The target is a histidine kinase from Pseudomonas, possibly a single domain of the protein. The site is mostly helical, with a stretch of small, aliphatic and aromatic side chains next to a cluster of charged ones.

Target sequence: MKDIQKDLQTTANDLESISLNLAGHAVFLQHSIHARDAADVSQQVIKLQDTVDDLRTVADRIKP

The binder is a nanobody of 123 residues, which starts as: QVQLVESGGGLAKPGGSLRLSCVATGTISNINVAGWYRQAPGKDRELVAEITSLGATKYADSVKGRFTISRDDAKNAVYLQMSDLKSEDTAVYYCNIHIVIRRGGPIEILEYWGQGTRVTVSS

The predicted pose of the binder on its target:
Amino acid sequence: MKDIQKDLQTTANDLESISLNLAGHAVFLQHSIHARDAADVSQQVIKLQDTVDDLRTVADRIKP
Amino acid sequence: QVQLVESGGGLAKPGGSLRLSCVATGTISNINVAGWYRQAPGKDRELVAEITSLGATKYADSVKGRFTISRDDAKNAVYLQMSDLKSEDTAVYYCNIHIVIRRGGPIEILEYWGQGTRVTVSS
Repeated sequence: MKDIQKDLQTTANDLESISLNLAGHAVFLQHSIHARDAADVSQQVIKLQDTVDDLRTVADRIKP
Repeated sequence: QVQLVESGGGLAKPGGSLRLSCVATGTISNINVAGWYRQAPGKDRELVAEITSLGATKYADSVKGRFTISRDDAKNAVYLQMSDLKSEDTAVYYCNIHIVIRRGGPIEILEYWGQGTRVTVSS
């Protein structure tokens, strides 16, 4: 159970890092006049962050 | 409380080279987007080069093949290697960064600018 909790927390942290990098890439796309692509990337960032929150919620339920 | 310290500007001859450095100090997480802008007297500030934490790069057409942007995340540093300098490259060069953070809600995008470093290219 502690190994699963650590795996979930590590995965959530990795996904959050990816989402922040993609959010920065959306800024980069905005600067490149690719506003539709920036909006598409931003949408995926939101989905990743929802998944991060879900993983952390599950991990917290494993704790005492 | 992020501060950007630019260096490496100065006087160069046409065809010469300079390397600009921008080091971020203070309470800082990962730099997600970094770039160099320049402003010549009487002109608008323009993007010169930009790089993301994913390694994507973009250059102004006027500097492609002559300038290279790079980053060193361990040092929180951003560099602009300028080669084959031309008089048209004379400007004040500004470092710009974006830091993306999340504190349990929507993301926050924090933008910072350096004070500028002057580059002069003349014969």

All structures and binding effects here are computed predictions, and none is measured. Numbering runs sequentially along each chain, with no antibody scheme. Target residues are always marked as such, and all others are the binder's.

At the start, CDR1 lies over target L20, N21, G24 and V27. CDR2 gathers around target F28, while CDR3 reaches from target V27 to the acidic target residues E16 and D53. Each round changes the current lead, meaning the best design so far, and is compared with it.

## Round 1: I101R/R102Q/I107V

In CDR3, R102 forms salt bridges with target E16 and D53, while I101 and I107 only graze the surface around target L20. Will I101R/R102Q/I107V let the binder engage the target more strongly?

Result: No, far less strongly, by prediction. No reliable pose emerges. Losing the salt bridges is a plausible cause, though the three changes cannot be separated.

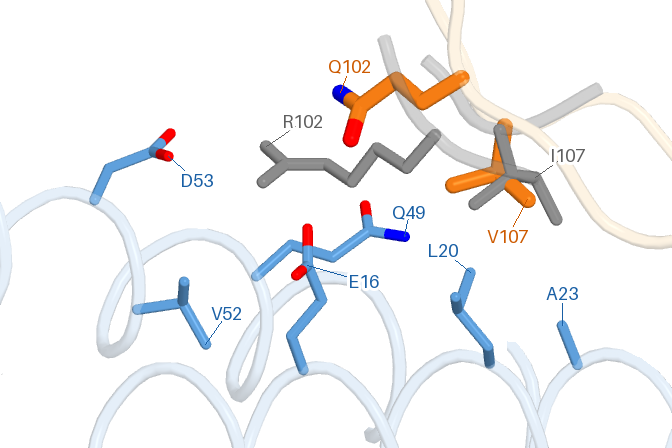
R102Q and I107V near target E16, L20, Q49 and D53, with old side chains gray, new ones orange and target residues blue. Dashes in these pictures mark polar contacts in a single prediction; only those that persist from model to model count as bonds in the text.

## Round 2: H98Y

H98, in CDR3, rests against target V27. Say we engineer H98Y into the binder: gain, loss, or no real change in binding?

Result: A predicted gain, and H98Y is carried forward. Tyrosine keeps the contact with target V27 and also packs against and hydrogen-bonds to target H31. Its longer reach and terminal hydroxyl probably account for the benefit.

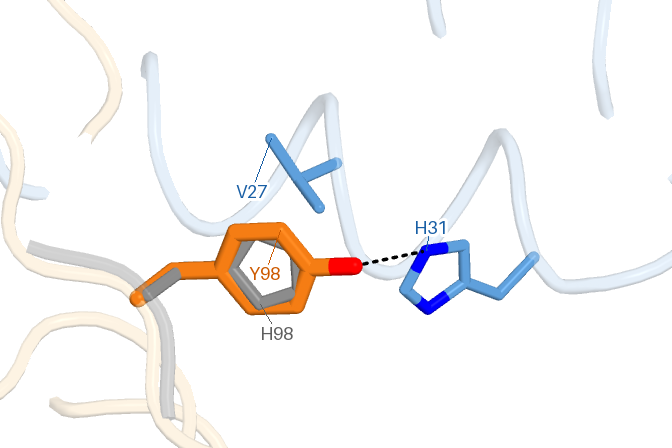
H98Y beside target V27 and H31.

## Round 3: V100I

V100 of CDR3 leans on target L20. After V100I, does the binder attach better than before?

Result: No, it is predicted to attach about as before, so valine stays. Isoleucine sits on target A23 instead. Contacts elsewhere come and go, including a lost hydrogen bond from N32 to target N21, and the shifts seem to cancel.

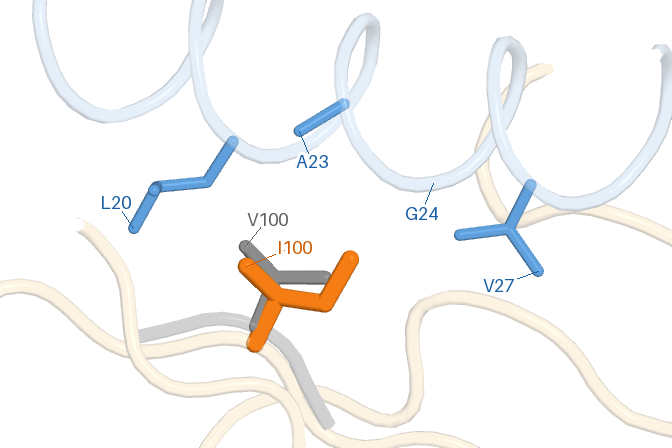
V100I with target L20, A23, G24 and V27.

## Round 4: T52W/V100M/R102N

T52 in CDR2 touches target F28, V100 touches target L20, and R102 pairs with target E16 and D53. How does T52W/V100M/R102N stack up against the current lead?

Result: Far behind it in predicted binding. The model cannot place the binder with confidence. Asparagine cannot form salt bridges and tryptophan may crowd target F28, so more than one cause is possible.

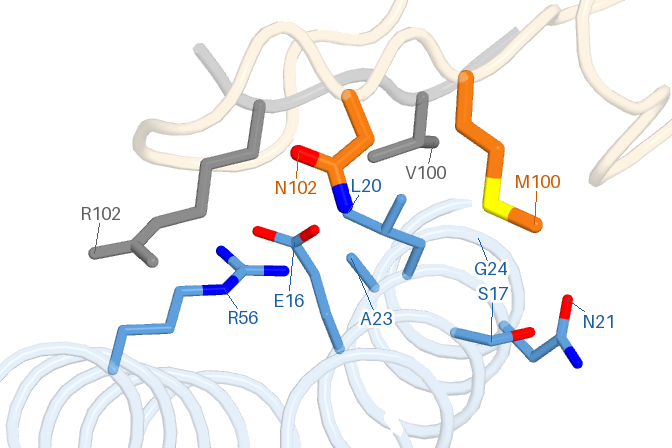
R102N and V100M near target E16, L20, A23 and R56, with the variant laid onto the earlier design's pose.

## Round 5: V33L

V33 of CDR1 lies over target G24. Would the V33L variant outcompete the current lead for the target?

Result: Plausibly not; the predictions look evenly matched, and the lead stands. Leucine reaches target V27 and F28 but leaves target G24, apparently an even trade of nonpolar contacts here.

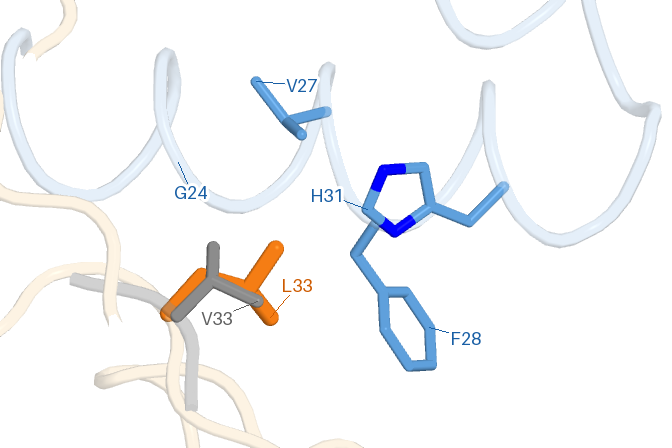
V33L among target G24, V27, F28 and H31.

## Round 6: V33Y/T57R/I101V

V33 still covers target G24, while T57 in CDR2 brushes target F28 and I101 brushes target L20. Will V33Y/T57R/I101V make the binder engage more strongly?

Result: No, less strongly in the model. Y33 packs against target V27, F28 and H31 and hydrogen-bonds to the last, while the other two positions stay marginal. Y98 loses its bond to target H31 and E50 its packing there, suggesting that the new ring displaces useful neighbours.

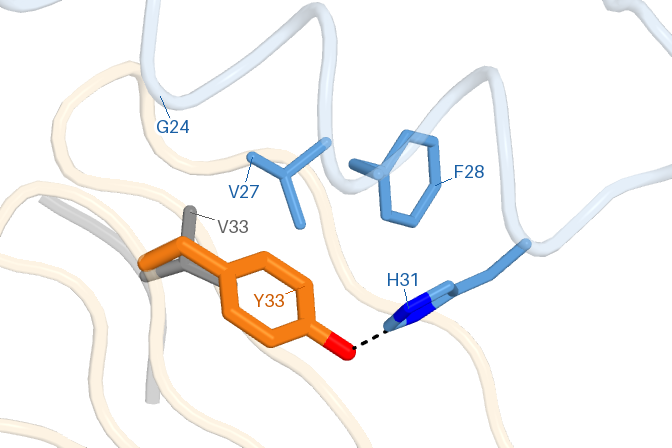
V33Y among target G24, V27, F28 and H31.

## Round 7: T57S/V100R/R102H

T57 skims target F28, V100 meets target L20, and R102 bridges target E16 and D53. Suppose we introduce T57S/V100R/R102H: gain, loss, or no real change?

Result: A predicted loss. The binder adopts a different pose, with R100 forming salt bridges to target D50, D53 and D54, and H102 hydrogen-bonding to target Q49 and D50. Relocating the arginine may draw the loop toward other acids, and new salt bridges need not make a better interface.

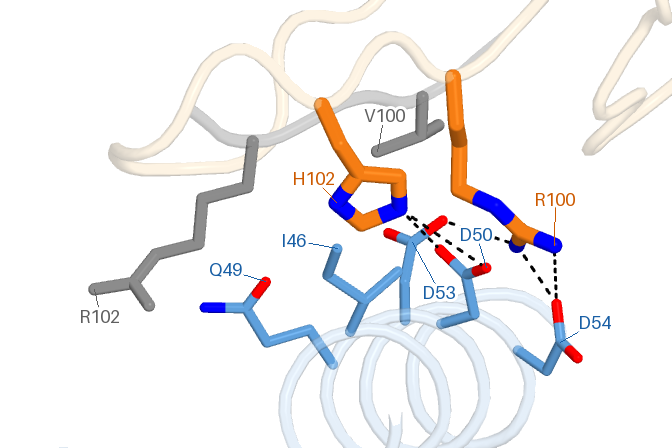
R102H and V100R near target Q49, D50, D53 and D54, with the old binder laid onto the new pose.

## Round 8: S53A/A56V/K58M

In CDR2, S53 hydrogen-bonds to target N21, A56 touches target F28, and K58 lies along target F28 and S32. Could you say whether the binder attaches better after S53A/A56V/K58M?

Result: No, about as before, by prediction, and the lead is unchanged. V56 adds target H25 and M58 preserves lysine's packing. Positions 32, 53 and 54 all loosen their contact with target N21, which may offset the addition.

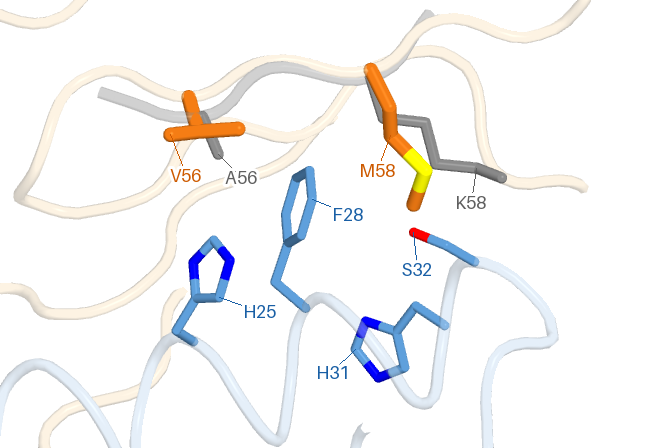
K58M and A56V beside target H25, F28, H31 and S32.

## Round 9: I109R

I109 in CDR3 sits against target V27. How does the I109R variant compare with the current lead on binding?

Result: Behind it, as computed. Arginine still packs against target V27, so the contacts do not explain the drop. Placing a charge beside a nonpolar side chain may carry a cost.

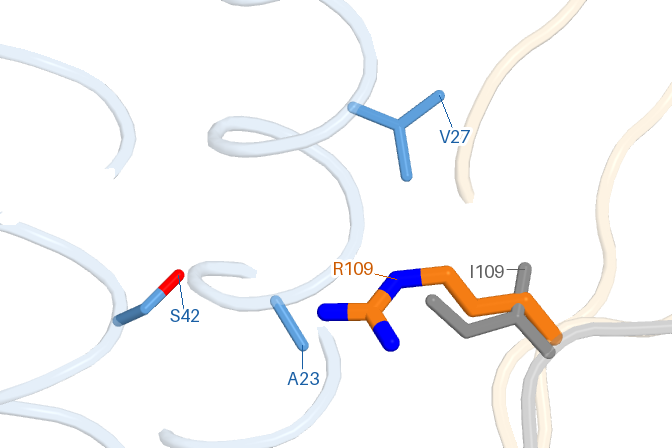
I109R with target A23, V27 and S42.

## Round 10: E50G

E50 in CDR2 packs against target F28 and H31 and hydrogen-bonds to that histidine. Would the E50G variant outcompete the current lead?

Result: No, it is predicted to lose by a wide margin. No dependable pose is found. Glycine removes the entire side chain and makes the backbone more flexible, so glutamate plausibly serves as an anchor.

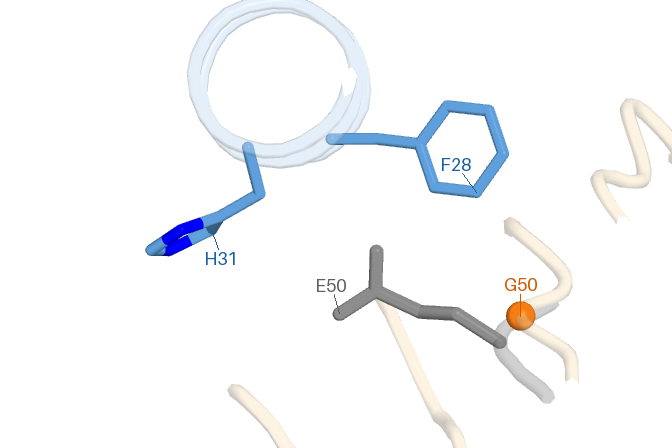
E50G beside target F28 and H31.

## Round 11: L54I/V100T/R102Y

L54 of CDR2 contacts target N21 and H25, V100 contacts target L20, and R102 holds target E16 and D53. Will L54I/V100T/R102Y let the binder engage more strongly?

Result: No, predicted binding is far weaker. The binder has no convincing placement. As in rounds 1, 4 and 7, R102 is gone, which points to its charge without isolating it.

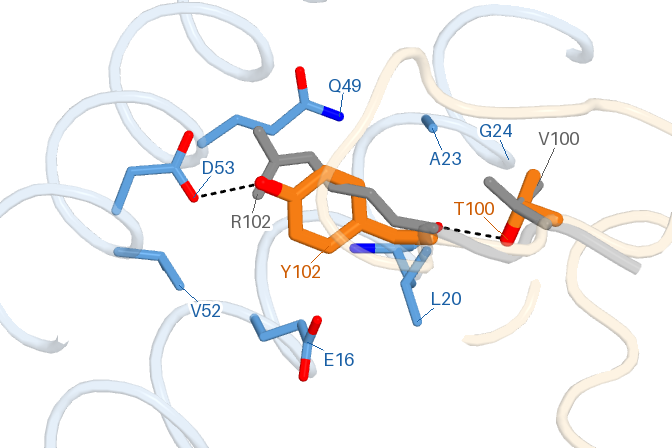
R102Y and V100T near target E16, L20, A23 and D53.

## Round 12: L54E/T57S/I109S

L54 rests on target N21 and H25, T57 grazes target F28, and I109 meets target V27. Say we build L54E/T57S/I109S: gain, loss, or no real change?

Result: A loss in predicted binding. E54 hydrogen-bonds to target N21, but N32 and S53 give up their own bonds to it, and S109 hardly reaches target V27. The new polar contact may merely displace existing ones, and contacts gained elsewhere seem not to compensate.

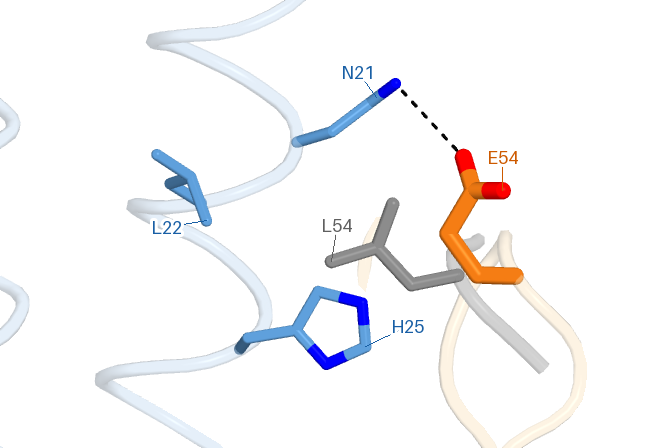
L54E with target N21, L22 and H25.

## Round 13: L54F/K58Q/I109R

L54 touches target N21 and H25, K58 target F28 and S32, and I109 target V27. After L54F/K58Q/I109R, does the binder attach better?

Result: Yes, it is predicted to attach better, and all three changes are kept. F54 extends its packing to target L22, and Q58 hydrogen-bonds to the backbone of target F28. R109 makes only glancing contact, and Y98 loses its bond to target H31. Since I109R alone does worse in round 9, the benefit probably comes from one or both CDR2 changes.

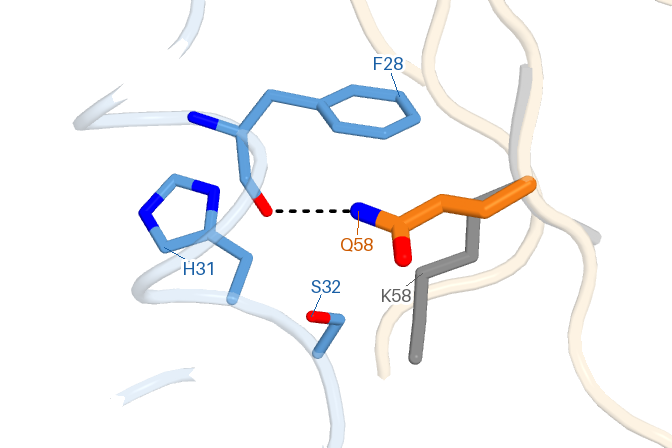
K58Q beside target F28, H31 and S32.

## Round 14: V33L

In this lead, V33 touches both target G24 and V27. How does the V33L variant stack up against it?

Result: Ahead of it in predicted binding, so V33L joins the lead. Leucine contacts target V27 and F28, and T52 picks up target H25. The same contacts appear in round 5 without benefit, so they do not explain the difference. Perhaps the three changes adopted since then accommodate leucine better.

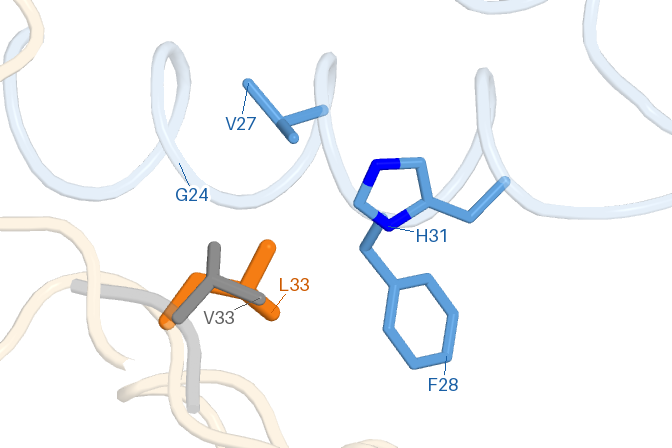
V33L with target G24, V27, F28 and H31.

## Round 15: T52S/S53N/I107V

T52 now packs against target H25 and F28, S53 hydrogen-bonds to target N21, and I107 skims target L20, A23 and Q49. Would T52S/S53N/I107V outcompete the current lead?

Result: No, the prediction is that it would lose. S52 adds a hydrogen bond to target H25 and N53 keeps the one to target N21, but V100 slips off target A23. That lost packing may matter, though the contacts give no clear explanation.

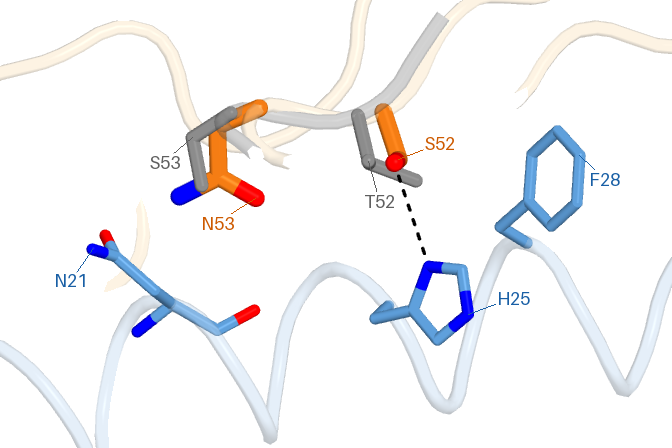
T52S and S53N near target N21, H25 and F28.

## Round 16: N32V

N32 in CDR1 hydrogen-bonds to target N21 and to the backbone of target L20. Will N32V let the binder engage more strongly?

Result: No, less strongly, as modelled. Valine rests on target N21 and G24, but its side chain cannot hydrogen-bond, and V100 again loses target A23. A purely nonpolar group seems a poor substitute for the amide.

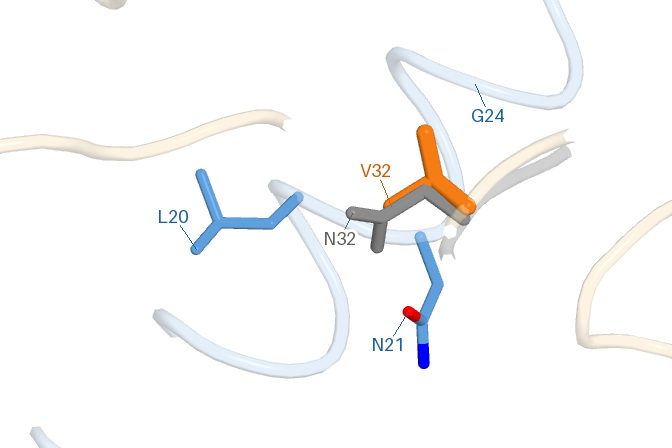
N32V beside target L20, N21 and G24.

## Round 17: S53A/V100I

S53 hydrogen-bonds to target N21, and V100 lies against target L20 and A23. Say we engineer in S53A/V100I: gain, loss, or no real change?

Result: A predicted gain, and both changes are carried forward. A53 packs against target N21 and I100 against target A23. Neither brings a gain earlier, V100I alone or S53A in company. Nonpolar packing may suit the remodelled interface, but neither change can be credited separately.

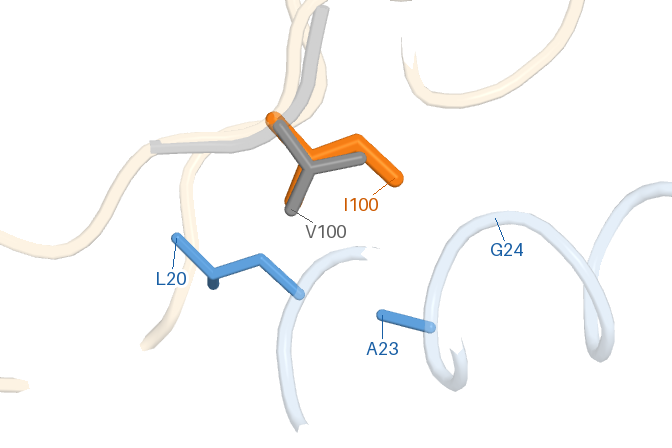
V100I with target L20, A23 and G24.

## Round 18: N32H

N32 now hydrogen-bonds only to target N21. Can you say whether the binder attaches better after N32H?

Result: No, about as before in the model, so asparagine stays. Histidine packs against target L20 and N21, and Y37 gains a hydrogen bond to target H31. Together these may make up for the lost bond.

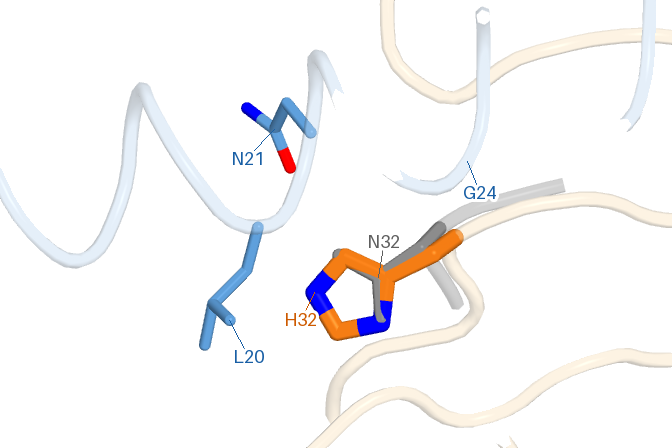
N32H beside target L20, N21 and G24.

## Round 19: E50K

E50 still lies against target F28 and H31, hydrogen-bonded to the latter. How does the E50K variant measure up to the current lead?

Result: Far behind it in predicted binding. Lysine bonds to the backbone of target F28, while Q58 loses its own bond there, and both K50 and Y98 are left without target H31. Taken with E50G, this suggests that the position needs glutamate's hydrogen-bond acceptor and that a long side chain is not enough.

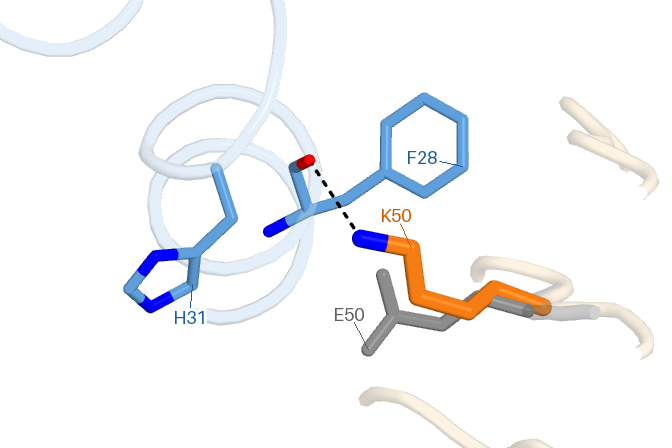
E50K beside target F28 and H31.

## What this target wants

The best design is the lead from round 17, carrying V33L/S53A/L54F/K58Q/H98Y/V100I/I109R. It is predicted to bind far better than the start, with a confidently modelled interface.

Final sequence: QVQLVESGGGLAKPGGSLRLSCVATGTISNINLAGWYRQAPGKDRELVAEITAFGATQYADSVKGRFTISRDDAKNAVYLQMSDLKSEDTAVYYCNIYIIIRRGGPIERLEYWGQGTRVTVSS

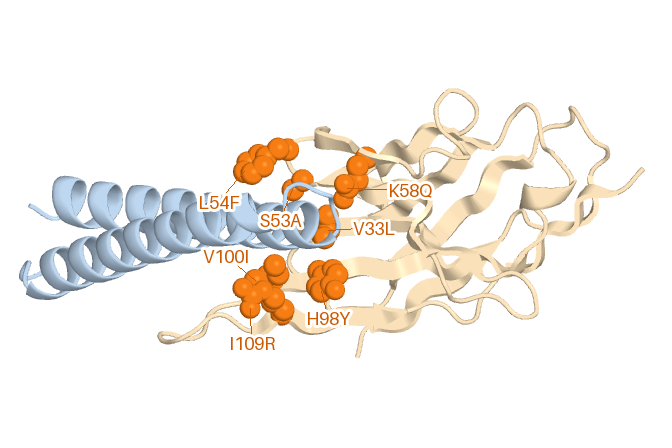
The whole final complex, with the target pale blue, the binder pale orange and side chains that differ from the start as orange spheres.

The predictions favor two charged anchors. One is glutamate at 50, hydrogen-bonded to target H31. The other is arginine at 102, paired with target E16 and D53 despite the like charge of nearby target R56. The case for R102 is less direct, because it only ever changes alongside other residues.

Between them, the predictions favor aromatic and aliphatic packing: tyrosine at 98 on target V27 and H31 and, in the later background, leucine at 33 on target V27 and F28. Phenylalanine at 54 over target L22 and H25, glutamine at 58 bonded to the backbone of target F28, alanine at 53 and isoleucine at 100 are supported only as parts of combinations. T52 and A56 complete the packing around target F28, while N30 and N32 supply hydrogen bonds to target N21. Position 32 appears to prefer a polar side chain, with histidine tolerated.

The predictions argue against replacing either anchor, against valine at 32, against I109R on its own, and possibly against a ring as large as tyrosine at 33. They also favor judging each change in context, since a new hydrogen bond can cost an existing one, and a change that is neutral in one lead can help in another.